Scientist: We have a nanobody and its target, a SnoaL-like domain-containing protein from Methanofollis, possibly just one domain of it.

The target sequence is MFLSDKTREAVVRTMYAYAAAYNRKDADGVMELMAPEIIAIGCGQDEWAEGPEQVRAGMERDFAQCDTVSVEYGDLRIAADGIIAWVAAPFEITAIAGGKMQALRGRMTAVLMNTWDGWRFVQMHFSLPAAGQEEGQSFPAQG

The starting nanobody is DVQLVESGGGLVQPGGSLRLSCAASESIKNILSDAWYRQGPGEQRELVAVILTSGRPMYADSVKGRFTISRDNAKNMVYLLMSNLRPEDTAVYYCNRGYNVPWGQGTQVTVSS

Computed backbone of the complex, before any changes:
């Protein structure tokens, strides 16, 4: 499969548009980037959202639980075939709530579809390394 | 293996200043934010300062206005300038850099009269 510069740039713009909208707490801006068939899976125990309504509800909960939030990606690994693209990257969410700062560092994957008015997310998945599992271990240490 | 080395801690009087440094033994891949944490006696490790990839700093309320995080990419260094230090700032300070990089040994900061 061959990834053109034009396709790469468009997918990158869509990835950063999501982060920028999320960082502004702009639910409408985020929802403009979601396909109707979106499945978004977050790091939290109850974070499995199917469809735009559940995605919006999850974001509004996130925004209500922080004063400030910032999502950033590390190096994006991008491939595409036809109207489908897939992305993997390290990610970090930094949030301030009640004067305390938290950072979640993990990895994400996304699947996007090119529509007549731009690329849209059809799947997103964010995860954290397993607790108690050090570099070089395939399984967590018994504890 | 990447090792993080914190330095610059010490014993200071209240109101004093210290500059902490964080070095890495080799280049760090998949760099995101750079951060400083601290852990006081009997406490859990607390995130106090972050410098985002954009260069924008973020601070916990407990240190905002007194601490400054900065990064020197040419030297692969992260710094924490601590001013107007208080006894409650007494802790072991740790940097955290990149994705999944092990913690260093930290550097002790003690603020006492």
């Amino acid at each position: 499969m061959f990834l053109s510069d034009k396709t790469r740039e468009a997918v990158v713009r869509t990835m950063y548009a999501y982060a920028a909208a999320y960082n502004r707490k702009d639910a409408d801006g985020v929802m403009e980037l979601m396909a109707p068939e979106i499945i978004a899976i977050g790091c939290g125990q109850d974070e499995w959202a199917e469809g735009p309504e559940q995605v919006r509800a999850g974001m509004e909960r996130d925004f209500a639980q922080c004063d400030t939030v910032s999502v950033e990606y590390g190096d994006l690994r991008i491939a595409a075939d036809g109207i489908i693209a897939w992305v993997a990257a390290p990610f970090e969410i930094t949030a301030i709530a009640g004067g305390k700062m938290q950072a979640l560092r993990g990895r994400m994957t996304a699947v996007l579809m090119n529509t007549w008015d731009g690329w849209r997310f059809v799947q997103m998945h964010f995860s954290l390394p397993a607790a108690g599992q050090e570099e070089g271990q395939s399984f967590p240490a018994q504890g | 293996d990447v090792q993080l080395v914190e330095s610059g801690g010490g014993l200071v009087q209240p109101g004093g200043s210290l500059r902490l440094s964080c070095a890495a033994s080799e280049s760090i891949k998949n760099i995101l934010s750079d951060a400083w944490y601290r852990q006081g006696p009997g406490e859990q490790r607390e995130l106090v300062a972050v410098i985002l990839t954009s260069g924008r700093p973020m601070y916990a309320d407990s240190v905002k206005g007194r601490f400054t995080i900065s990064r020197d990419n040419a030297k692969n260094m992260v710094y924490l300038l601590m001013s107007n230090l208080r006894p409650e700032d007494t802790a072991v300070y740790y940097c955290n850099r990149g994705y999944n990089v092990p913690w260093g040994q930290g550097t002790q900061v003690t603020v006492s009269s």

Numbering runs sequentially along each chain, without an antibody scheme. How does the nanobody sit?

Colleague: Every structure and binding effect here is computed, with nothing measured. The nanobody lies mostly across the target's strands. In CDR1, N30 rests on target P90, L32 lies against Y73, F91 and E92, and S33 hydrogen bonds to E92 and R105. In CDR2, L52 and T53 meet target E72, V50 touches M101, and M58 covers T68, T94 and I96.

Framework L47 lies along target M101 to A103, and D61 pairs backbones with G99. In CDR3, N96 and the G98 backbone hydrogen bond to target R105, while Y99 reaches G106 and R107. Each design is compared with the best so far, the reference.

Scientist: Take L32Y, at the leucine against target Y73, F91 and E92. What happens?

Colleague: The score is essentially level, so leucine stays. Tyrosine lies on target P90, E92 and R105 and hydrogen bonds to the G106 backbone, but gives up Y73 and F91. The gains and losses seem to cancel.

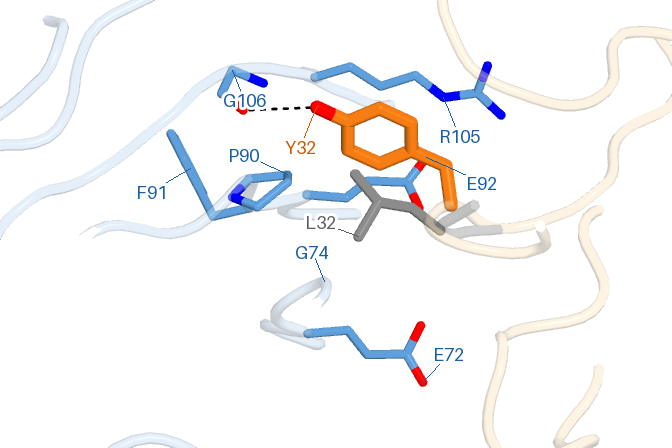
L32Y near target P90, E92, R105 and G106, with the old side chain gray, the new one orange and target residues blue. Only one of the repeated predictions is pictured each time, with dashes for its possible hydrogen bonds; a bond that most other predictions lack is treated as absent in the text.

Scientist: What about S33N? The serine hydrogen bonds to target E92 and R105.

Colleague: That design is predicted to bind more tightly and becomes the reference. Asparagine keeps the backbone bonds to both, lies against target E72 and E92, and hydrogen bonds to T94. The longer polar side chain probably fills this spot better. Nearby, binder L52 slips off E72 and now rests on S70.

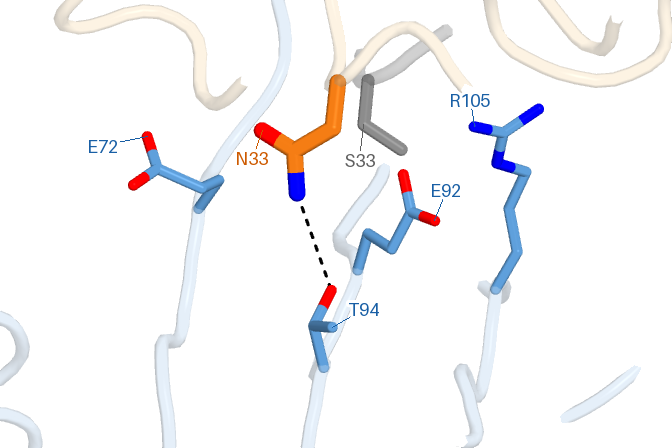
S33N with target E72, E92, T94 and R105.

Scientist: Suppose that leucine on target S70 becomes lysine, L52K.

Colleague: The modelled interface deteriorates, and we keep leucine. Lysine hydrogen bonds to S70 and lies against E72, but binder N33 loses its contacts with E72 and T94. The long, charged side chain may disturb its neighbors.

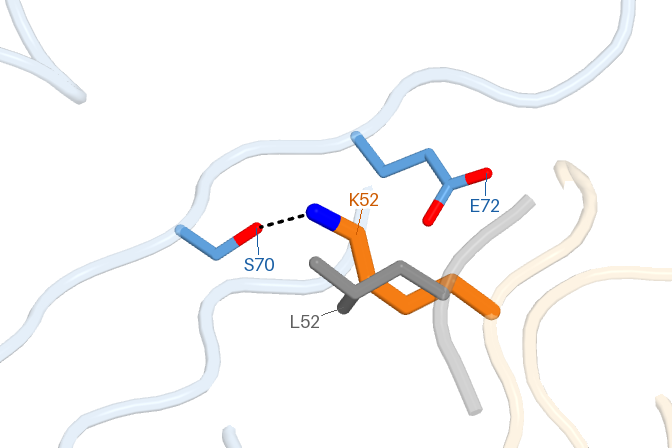
L52K with target S70 and E72.

Scientist: R56 in CDR2 only grazes target T68. How does R56K fare?

Colleague: There is no appreciable predicted change, and the reference stands. Lysine makes no lasting contact, which suggests that swapping positive residues at this edge matters little.

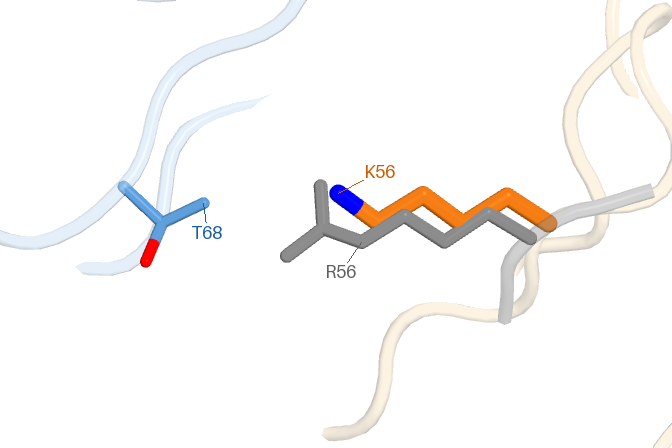
R56K with target T68.

Scientist: In CDR3, G98 bonds to target R105 through its backbone. And G98I?

Colleague: It is far inferior by the score, so glycine stays. The model cannot place this nanobody with confidence, leaving no contacts to interpret. A branched side chain might crowd the site or prevent a backbone shape that glycine allows.

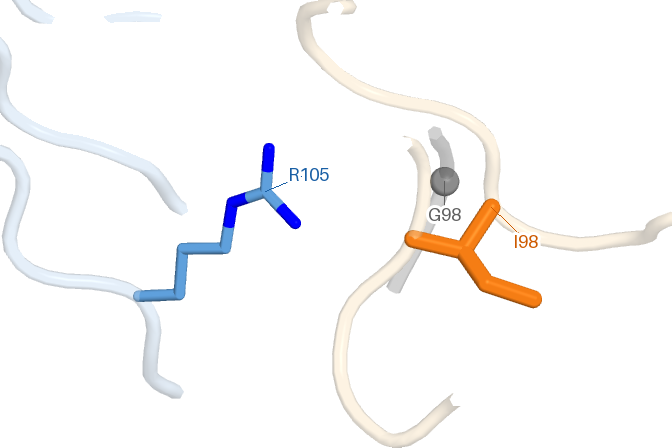
G98I with target R105.

Scientist: Binder N100 just brushes target E135. What does N100D do?

Colleague: It gives a predicted gain and joins S33N in the reference. Aspartate has no steady target contact. Binder N33 trades its bond to T94 for one to E92, and N30 leaves P90, but these shifts don't clearly explain the result.

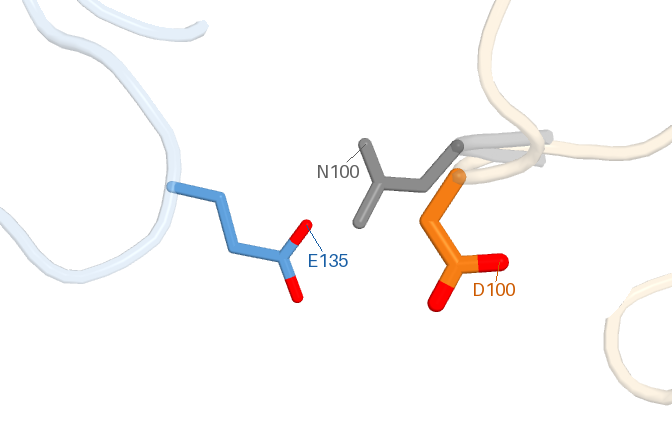
N100D with target E135.

Scientist: Next door, Y99 lies over target P90, R105 and G106 and hydrogen bonds to R107. What comes of Y99D?

Colleague: A large predicted loss, so tyrosine is retained. Aspartate forms a salt bridge with R105, and binder E46 gains one with target K100. Yet the ring's other contacts vanish, as does the G98 backbone bond. Charge pairing apparently cannot replace that broad aromatic surface.

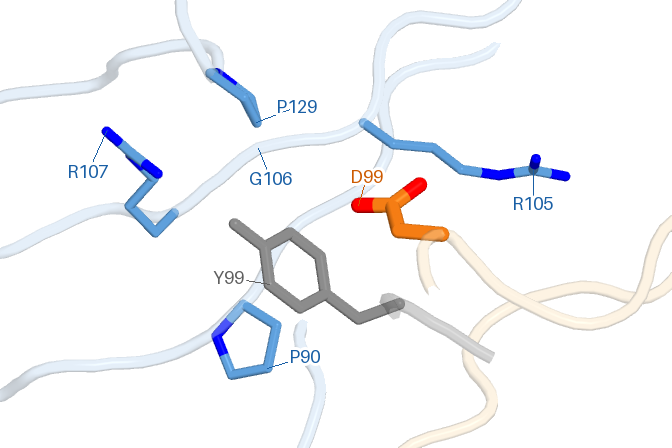
Y99D with target P90, R105, G106 and R107.

Scientist: With N100D in place, L52 still rests on target S70. How does L52K do here?

Colleague: It is predicted to bind much more weakly and is dropped. Lysine again bonds to S70 and touches E72, while binder Y99 comes off R105. Burying part of a charge may be costly, though the contacts don't account for so large a loss.

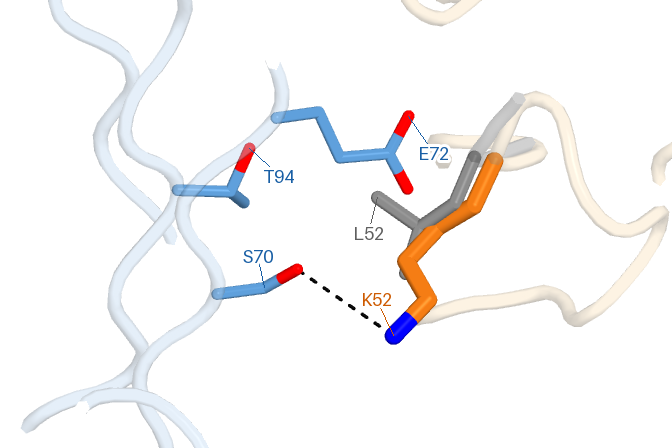
L52K with target S70, E72 and T94.

Scientist: R97 in CDR3 has only a glancing contact with target R105. What about R97G?

Colleague: By the model, that design is far less likely to bind, so arginine remains. Glycine is similarly marginal at the interface, but binder L32 and N33 lose their contacts with R105. R97 may help hold the surrounding loops in shape.

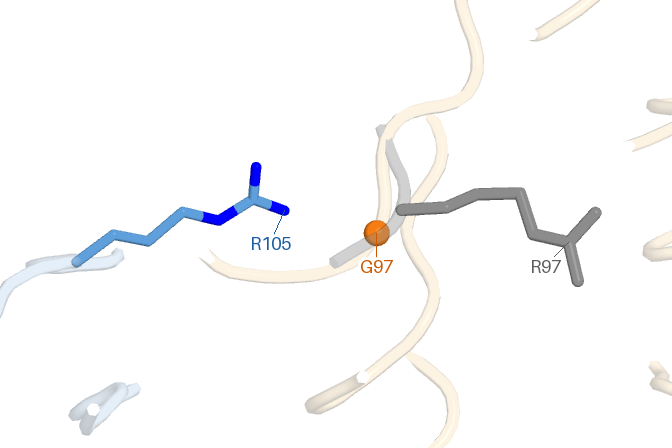
R97G with target R105.

Scientist: V50 touches target M101. How does V50L compare?

Colleague: It is inferior by the score, and valine stays. Leucine keeps M101 and also reaches target T94, so the contacts give no obvious reason. Perhaps the compact, beta-branched valine simply fits better.

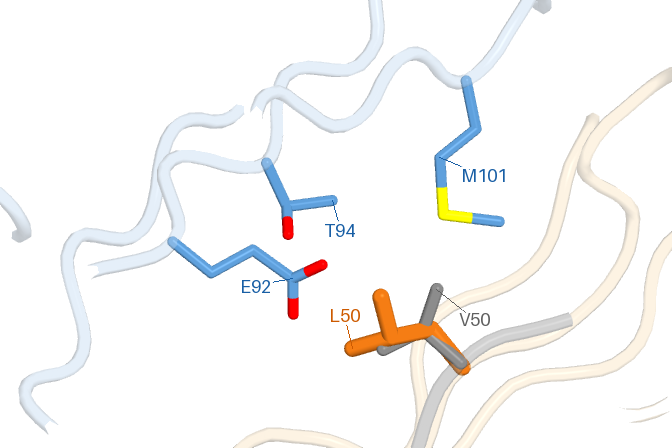
V50L with target E92, T94 and M101.

Scientist: Binder N96 hydrogen bonds to target R105. What happens with N96D?

Colleague: The modelled interface deteriorates sharply, with no reliable placement of the nanobody, so we keep asparagine. Although an acid could pair with arginine, target E92 also lies in this region. Repulsion, or the loss of the amide's hydrogen bond donor, could be responsible.

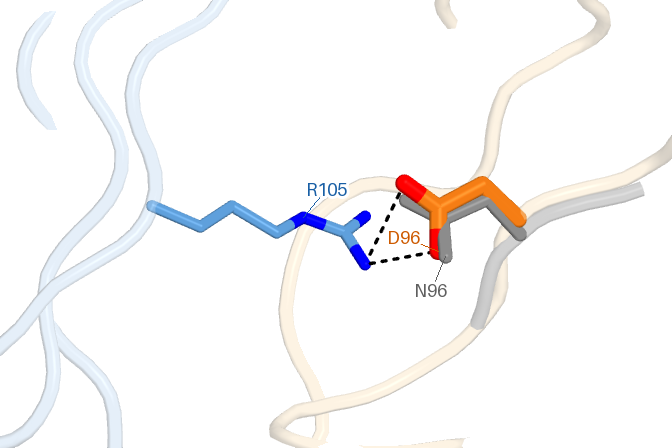
N96D with target R105.

Scientist: Back at the leucine on target S70, what does L52M give?

Colleague: A predicted loss, which leaves the reference unchanged. Methionine spreads over S70, E72 and T94, and binder N30 and R56 gain hydrogen bonds to target R77 and S70. Those additions don't explain a loss, but a more flexible chain may cost more to hold still.

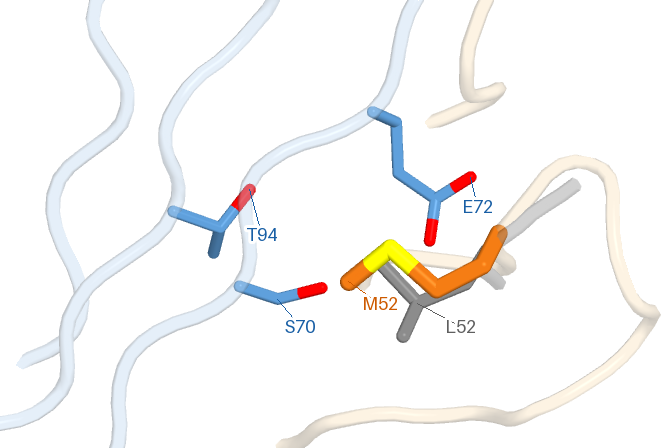
L52M with target S70, E72 and T94.

Scientist: And L52F, putting a ring at that same S70 contact?

Colleague: This design is predicted to bind more weakly, so leucine stays. Phenylalanine lies on S70 and T94, while binder M58 loses T94, as though crowded out. Binder D1 also comes near the like-charged target E135.

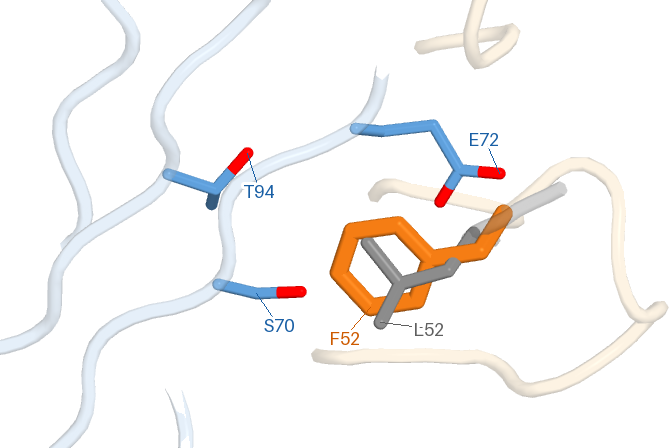
L52F with target S70, E72 and T94.

Scientist: N33 now lies against target E72 and E92, with hydrogen bonds to E92 and the R105 contact through its own backbone. What if N33S restores serine?

Colleague: The model rates it less likely to bind, and asparagine is kept. Serine hydrogen bonds to E92 and R105 but doesn't reach E72. That agrees with the forward mutation and suggests that asparagine's extra reach matters.

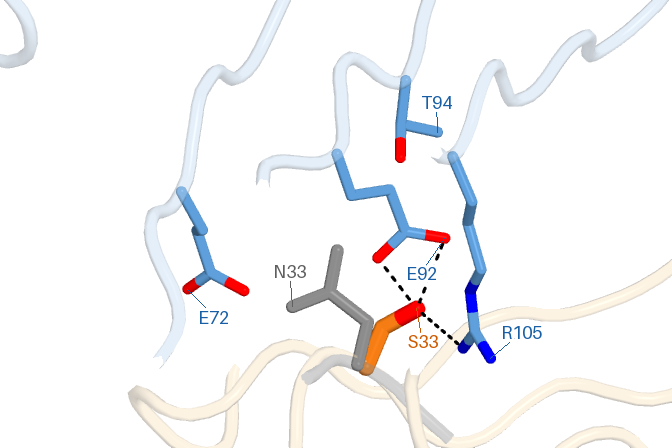
N33S with target E72, E92, T94 and R105.

Scientist: L32 currently lies against target P90, F91, E92 and R105. How about L32D?

Colleague: It is far inferior by the score, with no trustworthy binding arrangement, and is discarded. Aspartate would remove nonpolar surface and put a negative charge beside E92. Since tyrosine is tolerated, this position probably needs an uncharged side chain with some bulk.

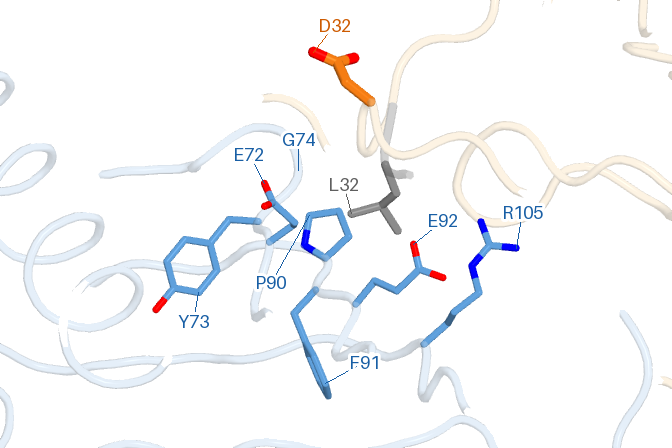
L32D with target Y73, P90, F91, E92 and R105.

Scientist: What does R97Y do, at the arginine that skims target R105?

Colleague: It is predicted to bind far more weakly, so arginine stays. Tyrosine hardly meets R105 either, and binder L32 again loses that residue. With both glycine and tyrosine faring badly, bulk alone seems insufficient. Arginine's charge or hydrogen bonding may support the nanobody's shape.

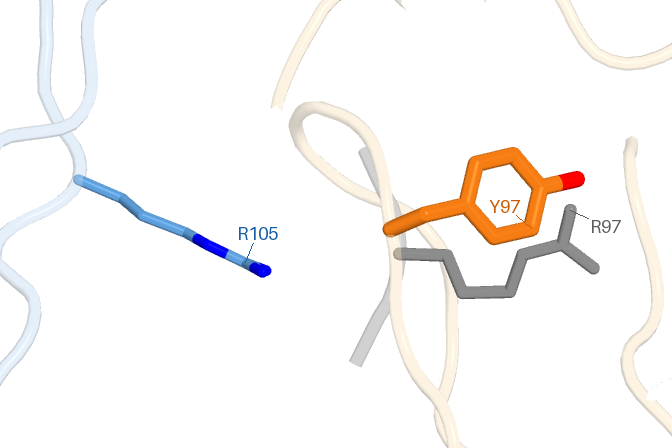
R97Y with target R105.

Scientist: P57 in CDR2 has no lasting target contact. What is the result of P57I?

Colleague: The modelled interface improves, and this becomes the reference. Isoleucine also stays clear of the target. Binder L32 gains E72 and Y73, and L52 moves from S70 to E72, while N33 loses its backbone bond to R105 and L47 leaves A103. Removing proline may let CDR2 settle differently, an indirect effect.

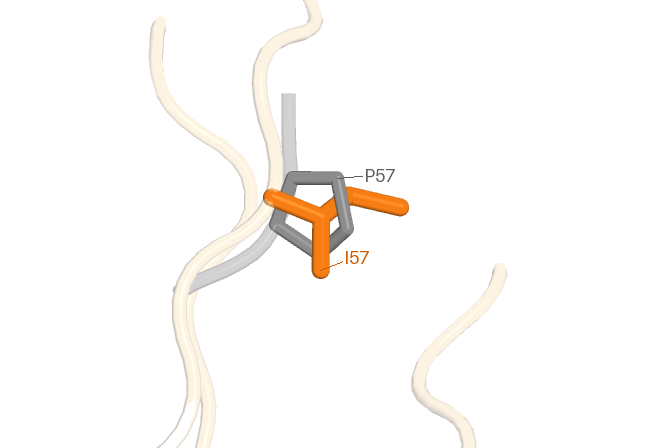
P57I, with no target residue close enough to be drawn.

Scientist: Now that L52 rests on target E72, what does L52K do?

Colleague: It brings a large predicted loss and is not kept. Lysine touches E72, forms a salt bridge with E92 and hydrogen bonds to T94. However, binder L32 and N33 lose E72, and M58 loses M101. The new polar contacts apparently don't repay the disturbed packing.

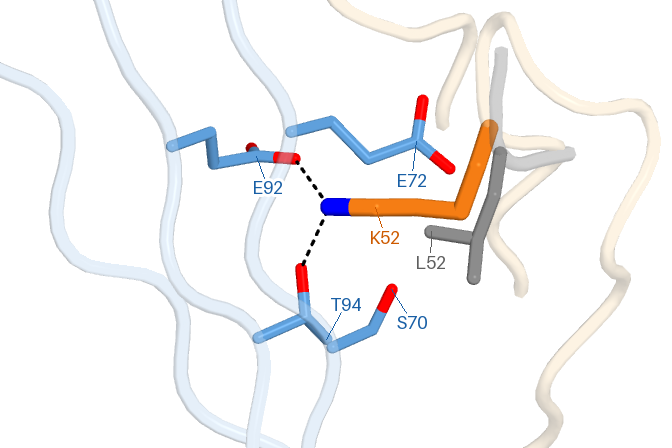
L52K with target S70, E72, E92 and T94.

Scientist: Which design is best overall?

Colleague: The one carrying S33N, P57I and N100D. It is far superior to the start by the score, though its predicted interface is only moderately confident.

Its sequence is DVQLVESGGGLVQPGGSLRLSCAASESIKNILNDAWYRQGPGEQRELVAVILTSGRIMYADSVKGRFTISRDNAKNMVYLLMSNLRPEDTAVYYCNRGYDVPWGQGTQVTVSS

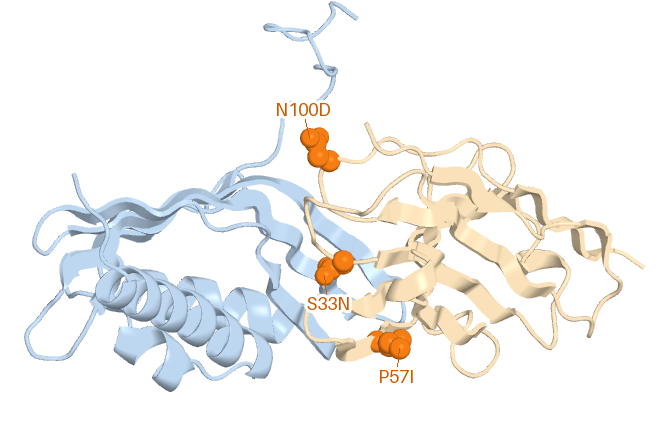
The whole final complex, with the target pale blue, the binder pale orange and the side chains that differ from the start as orange spheres.

Scientist: So what does this target want from a binder?

Colleague: Around target E72, Y73 and E92, the predictions favor uncharged bulk at binder 32, asparagine at 33 and leucine at 52, with T53 hydrogen bonding to E72. Target R105 is served by a neutral amide at 96 and the backbone of glycine 98, while aromatic Y99 covers P90.

Nonpolar L47, V50 and M58 gather around target M101, and D61 pairs backbones with G99, though of these only position 50 is varied. Away from close contact, the predictions favor isoleucine at 57, arginine at 97 and aspartate at 100.

They disfavor aspartate at 32, 96 or 99, leucine at 50, isoleucine at 98, and lysine, methionine or phenylalanine at 52. On this surface, preserving the packing and loop shape appears to count for more than adding a salt bridge.